# Point mutations in a nanobody designed against an Acinetobacter DUF2218 protein

The starting design was a 119-residue nanobody (VHH) that could not be placed on its target with any confidence, so it offered no dependable interface to inspect. The target was a DUF2218 domain-containing protein from Acinetobacter, and the sequence used may represent one domain of it. All structures and outcomes described here were computed, and none was checked by experiment.

Target sequence: MMNSSAHIQTTQASRIAKRLLNHWKHKFDVVDNATLYQIMMPTATILLMPQTDELVVKIQVKDAATDLSYLEQVVLDHLSRMAQTELSAVWQHH

Starting nanobody sequence: QVKLQESGGGLVQPGESLTLSCAVSVRIDRAVRSGWYRQAPGKQREMVASIDMLDDTDYLDSVKGRFTVSRDNTKNTVKLQMNSLKPEDTAIYYCNAYLSVSGVFGDYWGQGTQVTVSS

Predicted complex (target, then binder):
């Protein structure tokens, strides 16, 4: 099982996470717990954990064939759209 | 080397339709996003329509309901259906794809195709 995580600097972490969850709930099963948002894609689970000054993002891959680097870019692109500004992430693999 | 080639531009009357097509030399189903930008003389290049690898689409507000972006993974093409064209849609339209080559992500651009809607 391969995981990736990032800490995205923002003071609007909860708003951004909720907006992304609401955007994707029409395509994927989601769990809305105010401190932990989950988006269950067929090949990965996306975890969004809002904090005061950052959004912690984790990607938990279900299948070794999943292209993690592409998924990281898709997630970051969508978060930036929800934030209405370009966000930066440094992804750490585990 | 990644190459993007637009086709389908031309001169049309207001209210008419055009279909732009972009042939991509690598697998387009491996693009994080792809789509269309445009640039009119004296203006900044702007995103018109995009489609990502999850099939989510995004559109410039002024083209919503008139333009439709699509991707054909079998033909390795990205298309823009432009309906109800207006003079303000006159611009050079550029195909764009954001994808990885040898592990490095980057934006790749076509050379552009002119769309002119007579006033």
């Amino acid at each position: 099982m391969m995981n990736s995580s990032a800490h995205i600097q923002t003071t609007q972490a909860s708003r951004i996470a909720k907006r992304l969850l609401n955007h994707w709930k029409h395509k994927f099963d989601v769990v809305d717990n105010a401190t932990l948002y989950q988006i269950m894609m067929p090949t990965a689970t996306i975890l969004l954990m809002p904090q005061t000054d950052e959004l912690v993002v984790k990607i938990q891959v279900k299948d070794a064939a999943t292209d993690l680097s592409y998924l990281e870019q898709v997630v970051l692109d969508h978060l930036s759209r929800m934030a209405q500004t370009e966000l930066s992430a440094v992804w750490q693999h585990h | 080397q990644v190459k993007l080639q637009e086709s389908g531009g031309g001169l049309v009357q207001p209210g008419e339709s055009l279909t732009l097509s972009c042939a991509v030399s690598v697998r387009i189903d491996r693009a994080v996003r792809s789509g269309w930008y445009r640039q009119a003389p004296g203006k900044q290049r702007e995103m018109v329509a995009s489609i990502d690898m999850l099939d989510d689409t995004d559109y410039l507000d002024s083209v919503k309901g008139r333009f439709t972006v699509s991707r054909d993974n079998t033909k390795n093409t990205v298309k823009l259906q432009m309906n109800s064209l207006k003079p303000e849609d006159t611009a050079i339209y550029y195909c764009n794809a954001y994808l990885s080559v040898s592990g490095v992500f980057g934006d790749y651009w076509g050379q552009g195709t002119q769309v002119t809607v007579s006033s």

Residues are numbered sequentially along each chain, without an antibody numbering scheme. Each mutant was made from, and compared with, the best design up to that point, called the working design.

## 1. Leu54Asn

Leu54Asn, in the binder's CDR2, was predicted to lower affinity relative to the working design. The mutation exchanged a hydrophobic side chain for a small polar amide. Neither version settled into a reliable orientation on the target, so the decline could not be traced to a contact. The mutation was discarded.

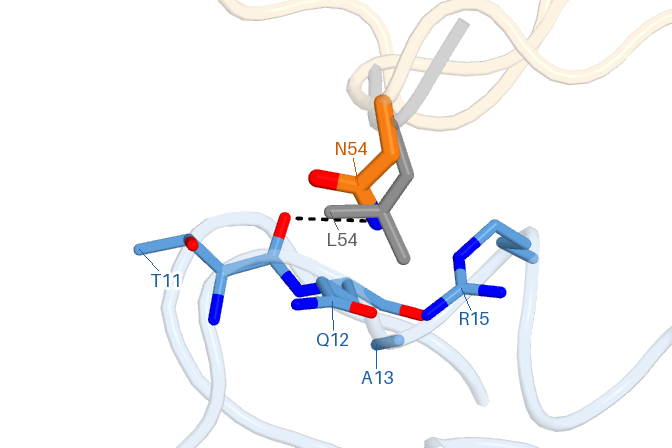
Leu54Asn near target Thr11, Gln12, Ala13 and Arg15, with the old binder laid onto the new pose, the old side chain in gray, the new one in orange and target residues in blue. Only one of the repeated predictions is pictured each time, with dashes for its possible hydrogen bonds; the discussion ignores those that don't recur across predictions.

## 2. Leu54Gln

In the modelled complex, the Leu54Gln mutant was predicted to bind less favorably than the working design. Glutamine reaches farther than asparagine but ends in the same amide. The binder's placement remained uncertain, although the two results together suggested that a polar amide suited this position poorly. Leu54 was retained.

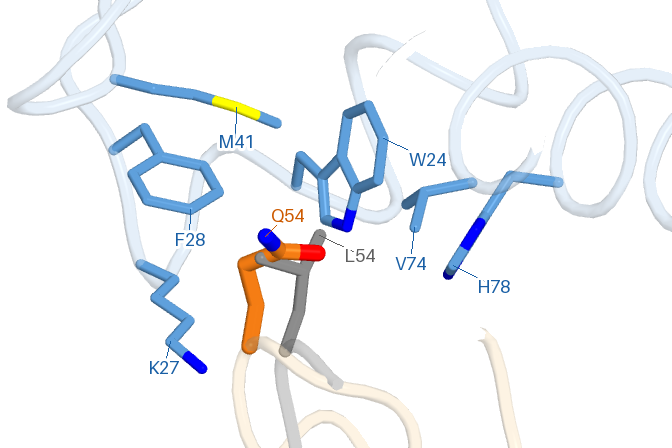
Leu54Gln with target Trp24, Lys27, Phe28, Met41, Val74 and His78.

## 3. Asp58Asn

Carrying Asp58Asn in CDR2, the nanobody was predicted to bind about as well as the working design. The mutation removed a negative charge while preserving the side chain's size and shape. No dependable pose emerged with either residue, and the charge appeared to matter little at this stage. Asp58 was kept.

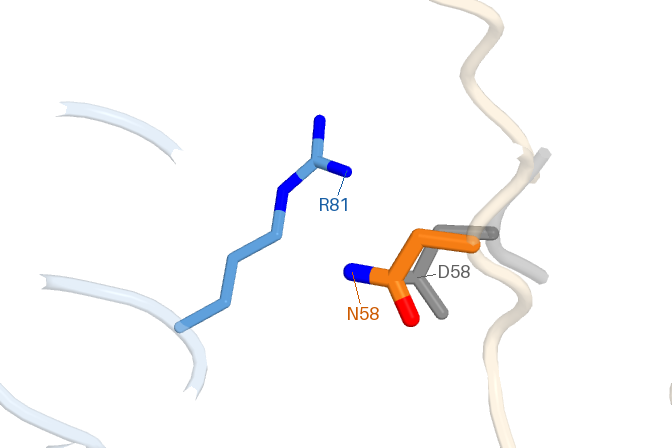
Asp58Asn with target Arg81.

## 4. Phe105Ile

The computed affinity conferred by Phe105Ile, in CDR3, trailed that of the working design. A flat aromatic ring gave way to a smaller, branched side chain that was still hydrophobic. With both complexes poorly defined, no lost contact could be identified. The mutation was dropped.

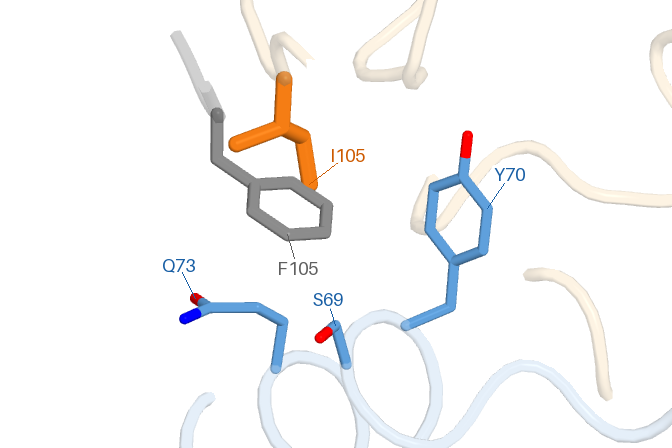
Phe105Ile with target Ser69, Tyr70 and Gln73.

## 5. Leu54Trp

With Leu54Trp in place, modelled binding was weaker than for the working design. Tryptophan is largely hydrophobic but much bulkier than leucine, so the amide results could not be read as a simple demand for more nonpolar surface. The pose was again unresolved and offered no explanation. Leu54 stayed.

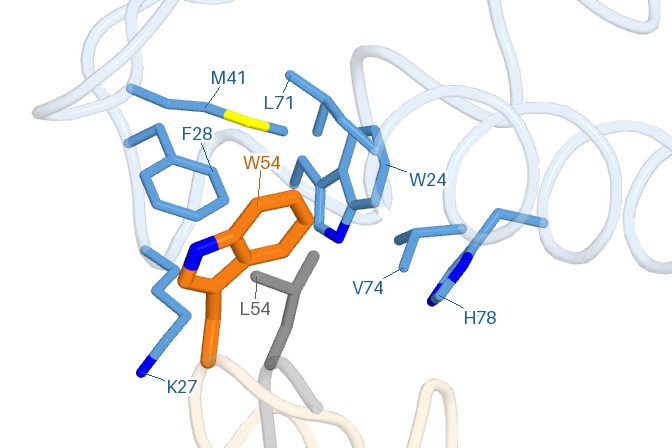
Leu54Trp with target Trp24, Lys27, Phe28, Met41, Leu71, Val74 and His78.

## 6. Asp52Thr

The CDR2 mutant Asp52Thr was expected to bind more weakly than the working design. Threonine can still form hydrogen bonds, but it lacks the charge and paired oxygen acceptors of a carboxylate. Neither binder was docked convincingly enough to show which property mattered. Asp52 was preserved.

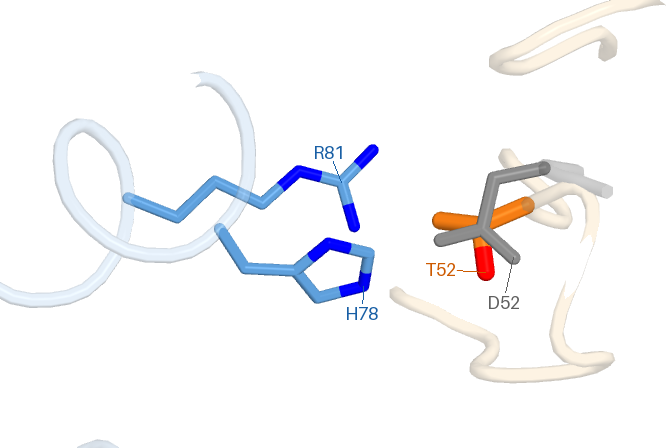
Asp52Thr with target His78 and Arg81.

## 7. Phe105Thr

For Phe105Thr, the affinity prediction was a decline from the working design. The orientation on the target was still uncertain. Because both hydrophobic isoleucine and polar threonine had fallen short, the size or flatness of the ring seemed a likelier requirement than hydrophobicity alone. The mutation was set aside.

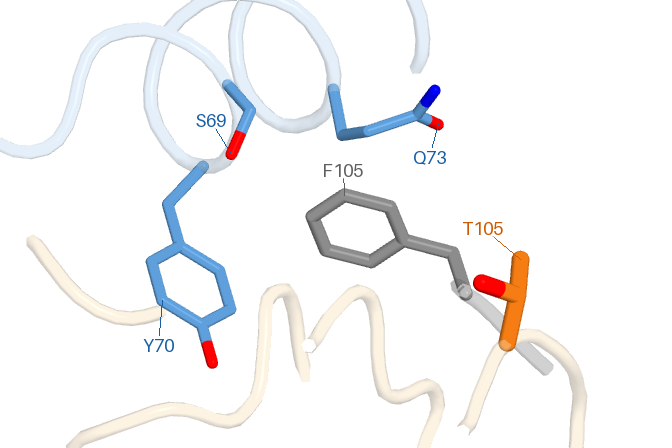
Phe105Thr with target Ser69, Tyr70 and Gln73.

## 8. Met53Pro

In complex with the target, the CDR2 mutant Met53Pro was predicted to bind more favorably than the working design. It also gave the first well-defined complex, in which binder Pro53 rested against Tyr70 on a target helix. Proline restricts the backbone, and its ring stacks well on aromatic faces. It may therefore have held CDR2 in a suitable shape while adding a compact nonpolar contact. This mutant became the working design.

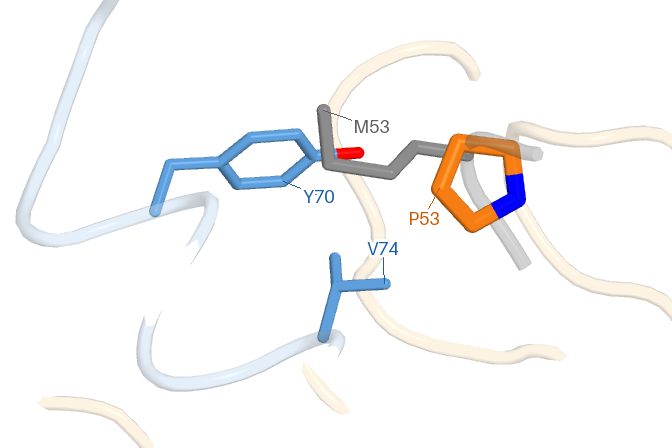
Met53Pro with target Tyr70 and Val74.

## 9. Arg33Ala

Carrying Arg33Ala in CDR1, the nanobody was predicted to be a far weaker binder than the working design. Binder Arg33 had formed a salt bridge with Asp77 on a target helix. Alanine has neither the reach nor the charge for that pairing, and the mutant no longer had a reliable pose, suggesting that the arginine helped anchor the complex. Arg33 was retained.

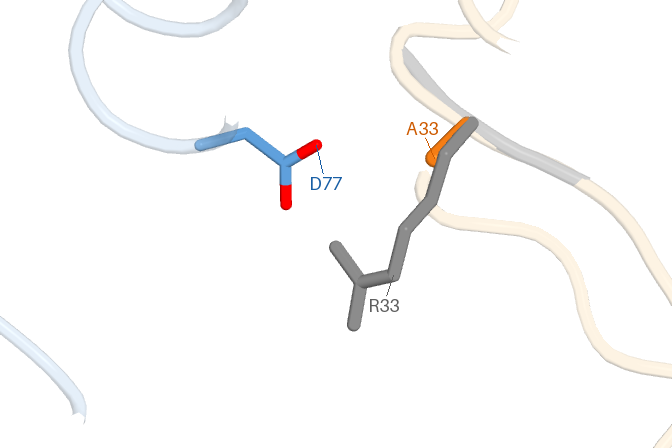
Arg33Ala with target Asp77, the mutant laid onto the earlier design's pose.

## 10. Arg33Val

The modelled affinity conferred by Arg33Val fell far below that of the working design. The salt bridge to target Asp77 was again forfeited, and the placement again became uncertain. Valine's extra nonpolar bulk did not compensate, which supported the inference that this position needed a long, positively charged side chain. The mutation was discarded.

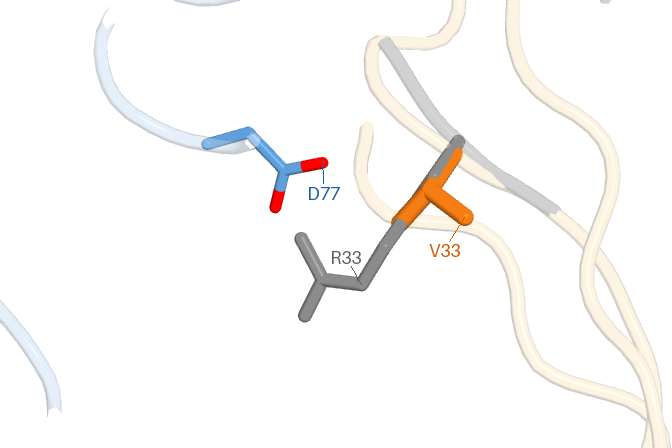
Arg33Val with target Asp77, the mutant laid onto the earlier design's pose.

## 11. Asp55Ser

With Asp55Ser in CDR2, predicted binding was about the same as for the working design. Binder Asp55 had only grazed target Lys27, and serine made no persistent contact with the target. An acid near a lysine can look useful, but this marginal encounter apparently contributed little. The mutation was not carried forward.

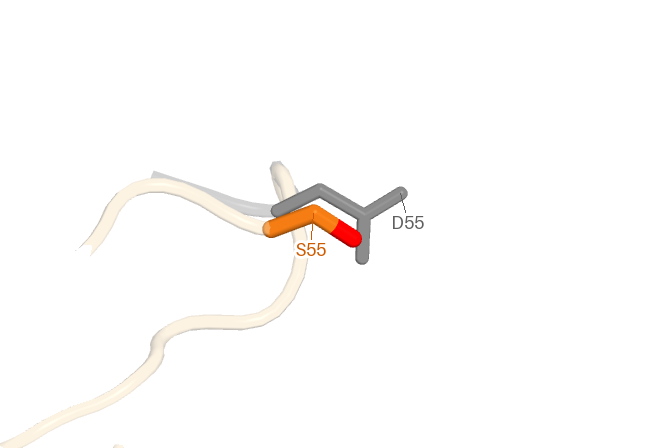
Asp55Ser, with no target residue close enough to be drawn.

## 12. Tyr98Ile

The CDR3 mutant Tyr98Ile was expected to bind more weakly than the working design. Binder Tyr98 had made a hydrogen bond to Gln73 on a target helix. Isoleucine has no polar side-chain group, and the complex lost its defined orientation. The missing bond was a plausible cause, although the aromatic ring was removed at the same time. Tyr98 stayed.

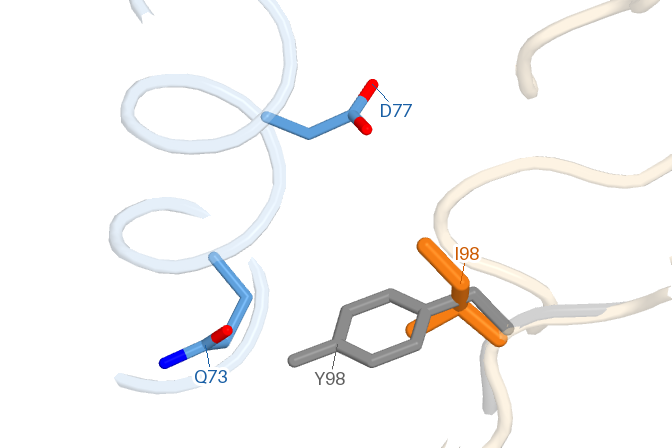
Tyr98Ile with target Gln73 and Asp77.

## 13. Leu54Phe

For Leu54Phe, the affinity prediction was an improvement over the working design. Binder Leu54 had lain against target Trp24 and Phe28 and shared a backbone hydrogen bond with target Lys27. Phenylalanine preserved these interactions and extended the packing to target Lys27, Met41 and Val74. Elsewhere, binder Arg30 gained a backbone hydrogen bond with target Tyr70.

The phenyl ring probably filled this largely hydrophobic patch more completely than leucine. The amides may have been too polar for it and tryptophan too large, although those mutants preceded Pro53 and were not strictly comparable. Phe54 joined Pro53 in the working design.

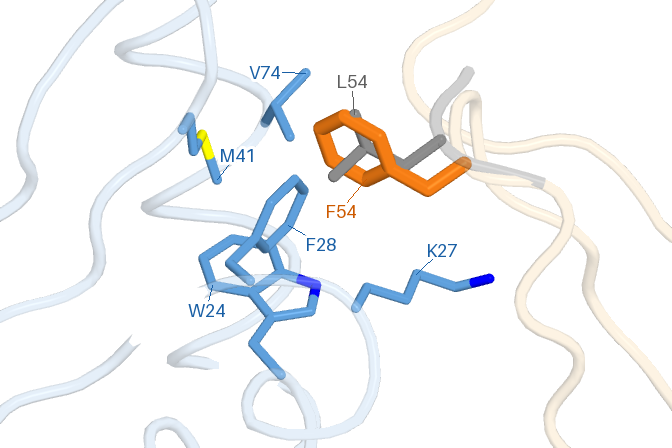
Leu54Phe with target Trp24, Lys27, Phe28, Met41 and Val74.

## 14. Phe105Tyr

In the modelled complex, the Phe105Tyr mutant was predicted to bind about as favorably as the working design. Binder Phe105 had contacted target Ser69, Tyr70 and Gln73, whereas tyrosine lay against Gln73 alone. The narrower contact did not account for the unchanged outcome. Taken with the earlier isoleucine and threonine mutants, the result suggested that an aromatic ring was useful here and that a hydroxyl added nothing. Phe105 was kept.

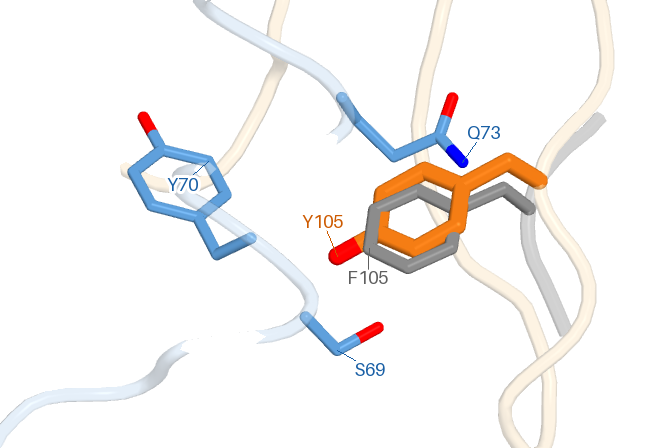
Phe105Tyr with target Ser69, Tyr70 and Gln73.

## 15. Asp56Val

Carrying Asp56Val in CDR2, the nanobody was predicted to be a far stronger binder than the working design. Binder Asp56 had touched target His23 and Lys27, with a hydrogen bond to the former and a salt bridge to the latter. Valine gave up both polar interactions but stayed against these residues and also reached target Trp24.

Other contacts shifted too. Binder Asp52 gained hydrogen bonds to target His23 and Trp24, and binder Tyr98 came to rest against target Asp77. Binder Phe54 lost contact with target Val74, as did binder Phe105 with target Ser69.

Valine probably suited the aromatic rings and the lysine's hydrocarbon stem better than a carboxylate, which is costly to strip of water. It may also have let CDR2 settle so that Asp52 could engage. The mutation was adopted into the working design.

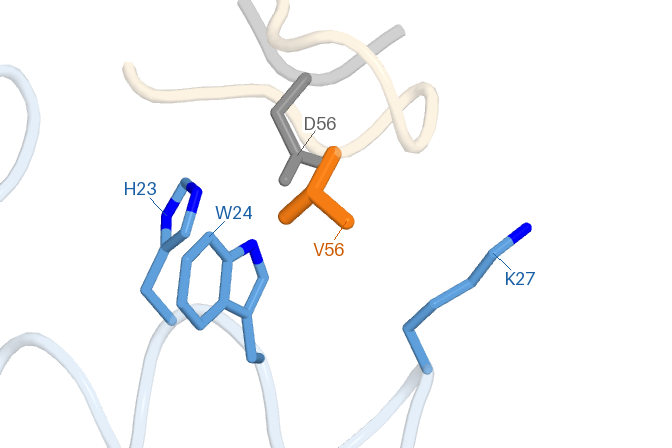
Asp56Val with target His23, Trp24 and Lys27.

## 16. Arg30Asn

The computed affinity conferred by Arg30Asn, in CDR1, was lower than that of the working design. Binder Arg30 had formed a salt bridge with Asp67 in a target loop and leaned against target Tyr70. The shorter, neutral asparagine kept only the backbone hydrogen bond with Tyr70. The lost charge pairing and packing probably explained the decline, though their shares could not be separated. Arg30 was retained.

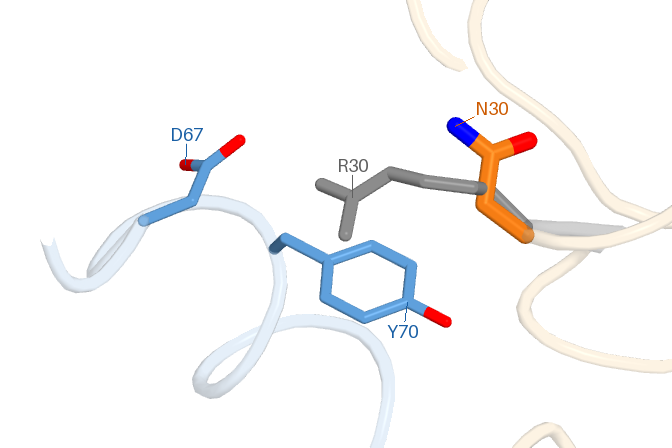
Arg30Asn with target Asp67 and Tyr70.

## What the predictions favored at this target

The best design overall combined Met53Pro, Leu54Phe and Asp56Val, all in CDR2. It had a confidently modelled interface and was predicted to bind far better than the starting design.

Final nanobody sequence: QVKLQESGGGLVQPGESLTLSCAVSVRIDRAVRSGWYRQAPGKQREMVASIDPFDVTDYLDSVKGRFTVSRDNTKNTVKLQMNSLKPEDTAIYYCNAYLSVSGVFGDYWGQGTQVTVSS

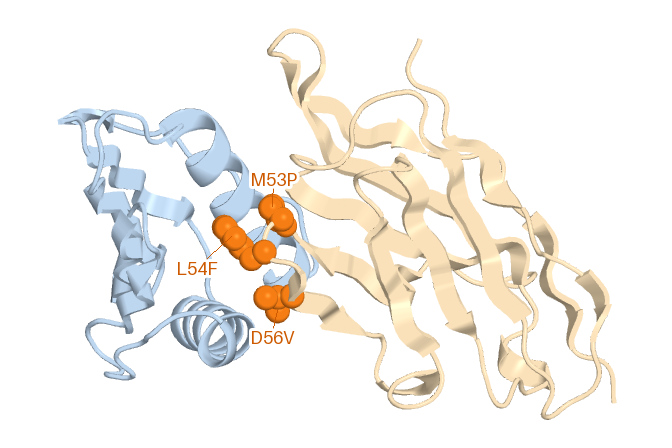
The whole final complex, with the target in pale blue, the binder in pale orange and the side chains that differ from the start as orange spheres.

The predictions favored nonpolar CDR2 side chains of suitable size on a mostly helical target surface. These were proline at binder position 53 against target Tyr70, phenylalanine at 54 against target Trp24, Lys27, Phe28 and Met41, and valine at 56 against target His23, Trp24 and Lys27. Beside them, binder Asp52 supplied hydrogen bonds to target His23, Trp24 and His78.

In CDR1, the models favored arginines at positions 30 and 33, paired with target Asp67 and Asp77, respectively. Arg33 appeared especially important, despite lying close to the like-charged target Arg81. Binder Val32 contacted target Tyr70, Gln73, Val74 and Asp77 but was never varied. In CDR3, the preference was for tyrosine at 98, hydrogen-bonded to target Gln73, and an aromatic ring at 105 near the same residue.

The predictions argued against short, neutral replacements for either arginine and against removing either CDR3 ring. They also disfavored an acid at binder position 56, even though it could pair with target Lys27. Amides or tryptophan at 54 and threonine at 52 fared poorly too, although these were tried only before the pose was defined. Removing the charge at binder position 55 or 58 made little predicted difference.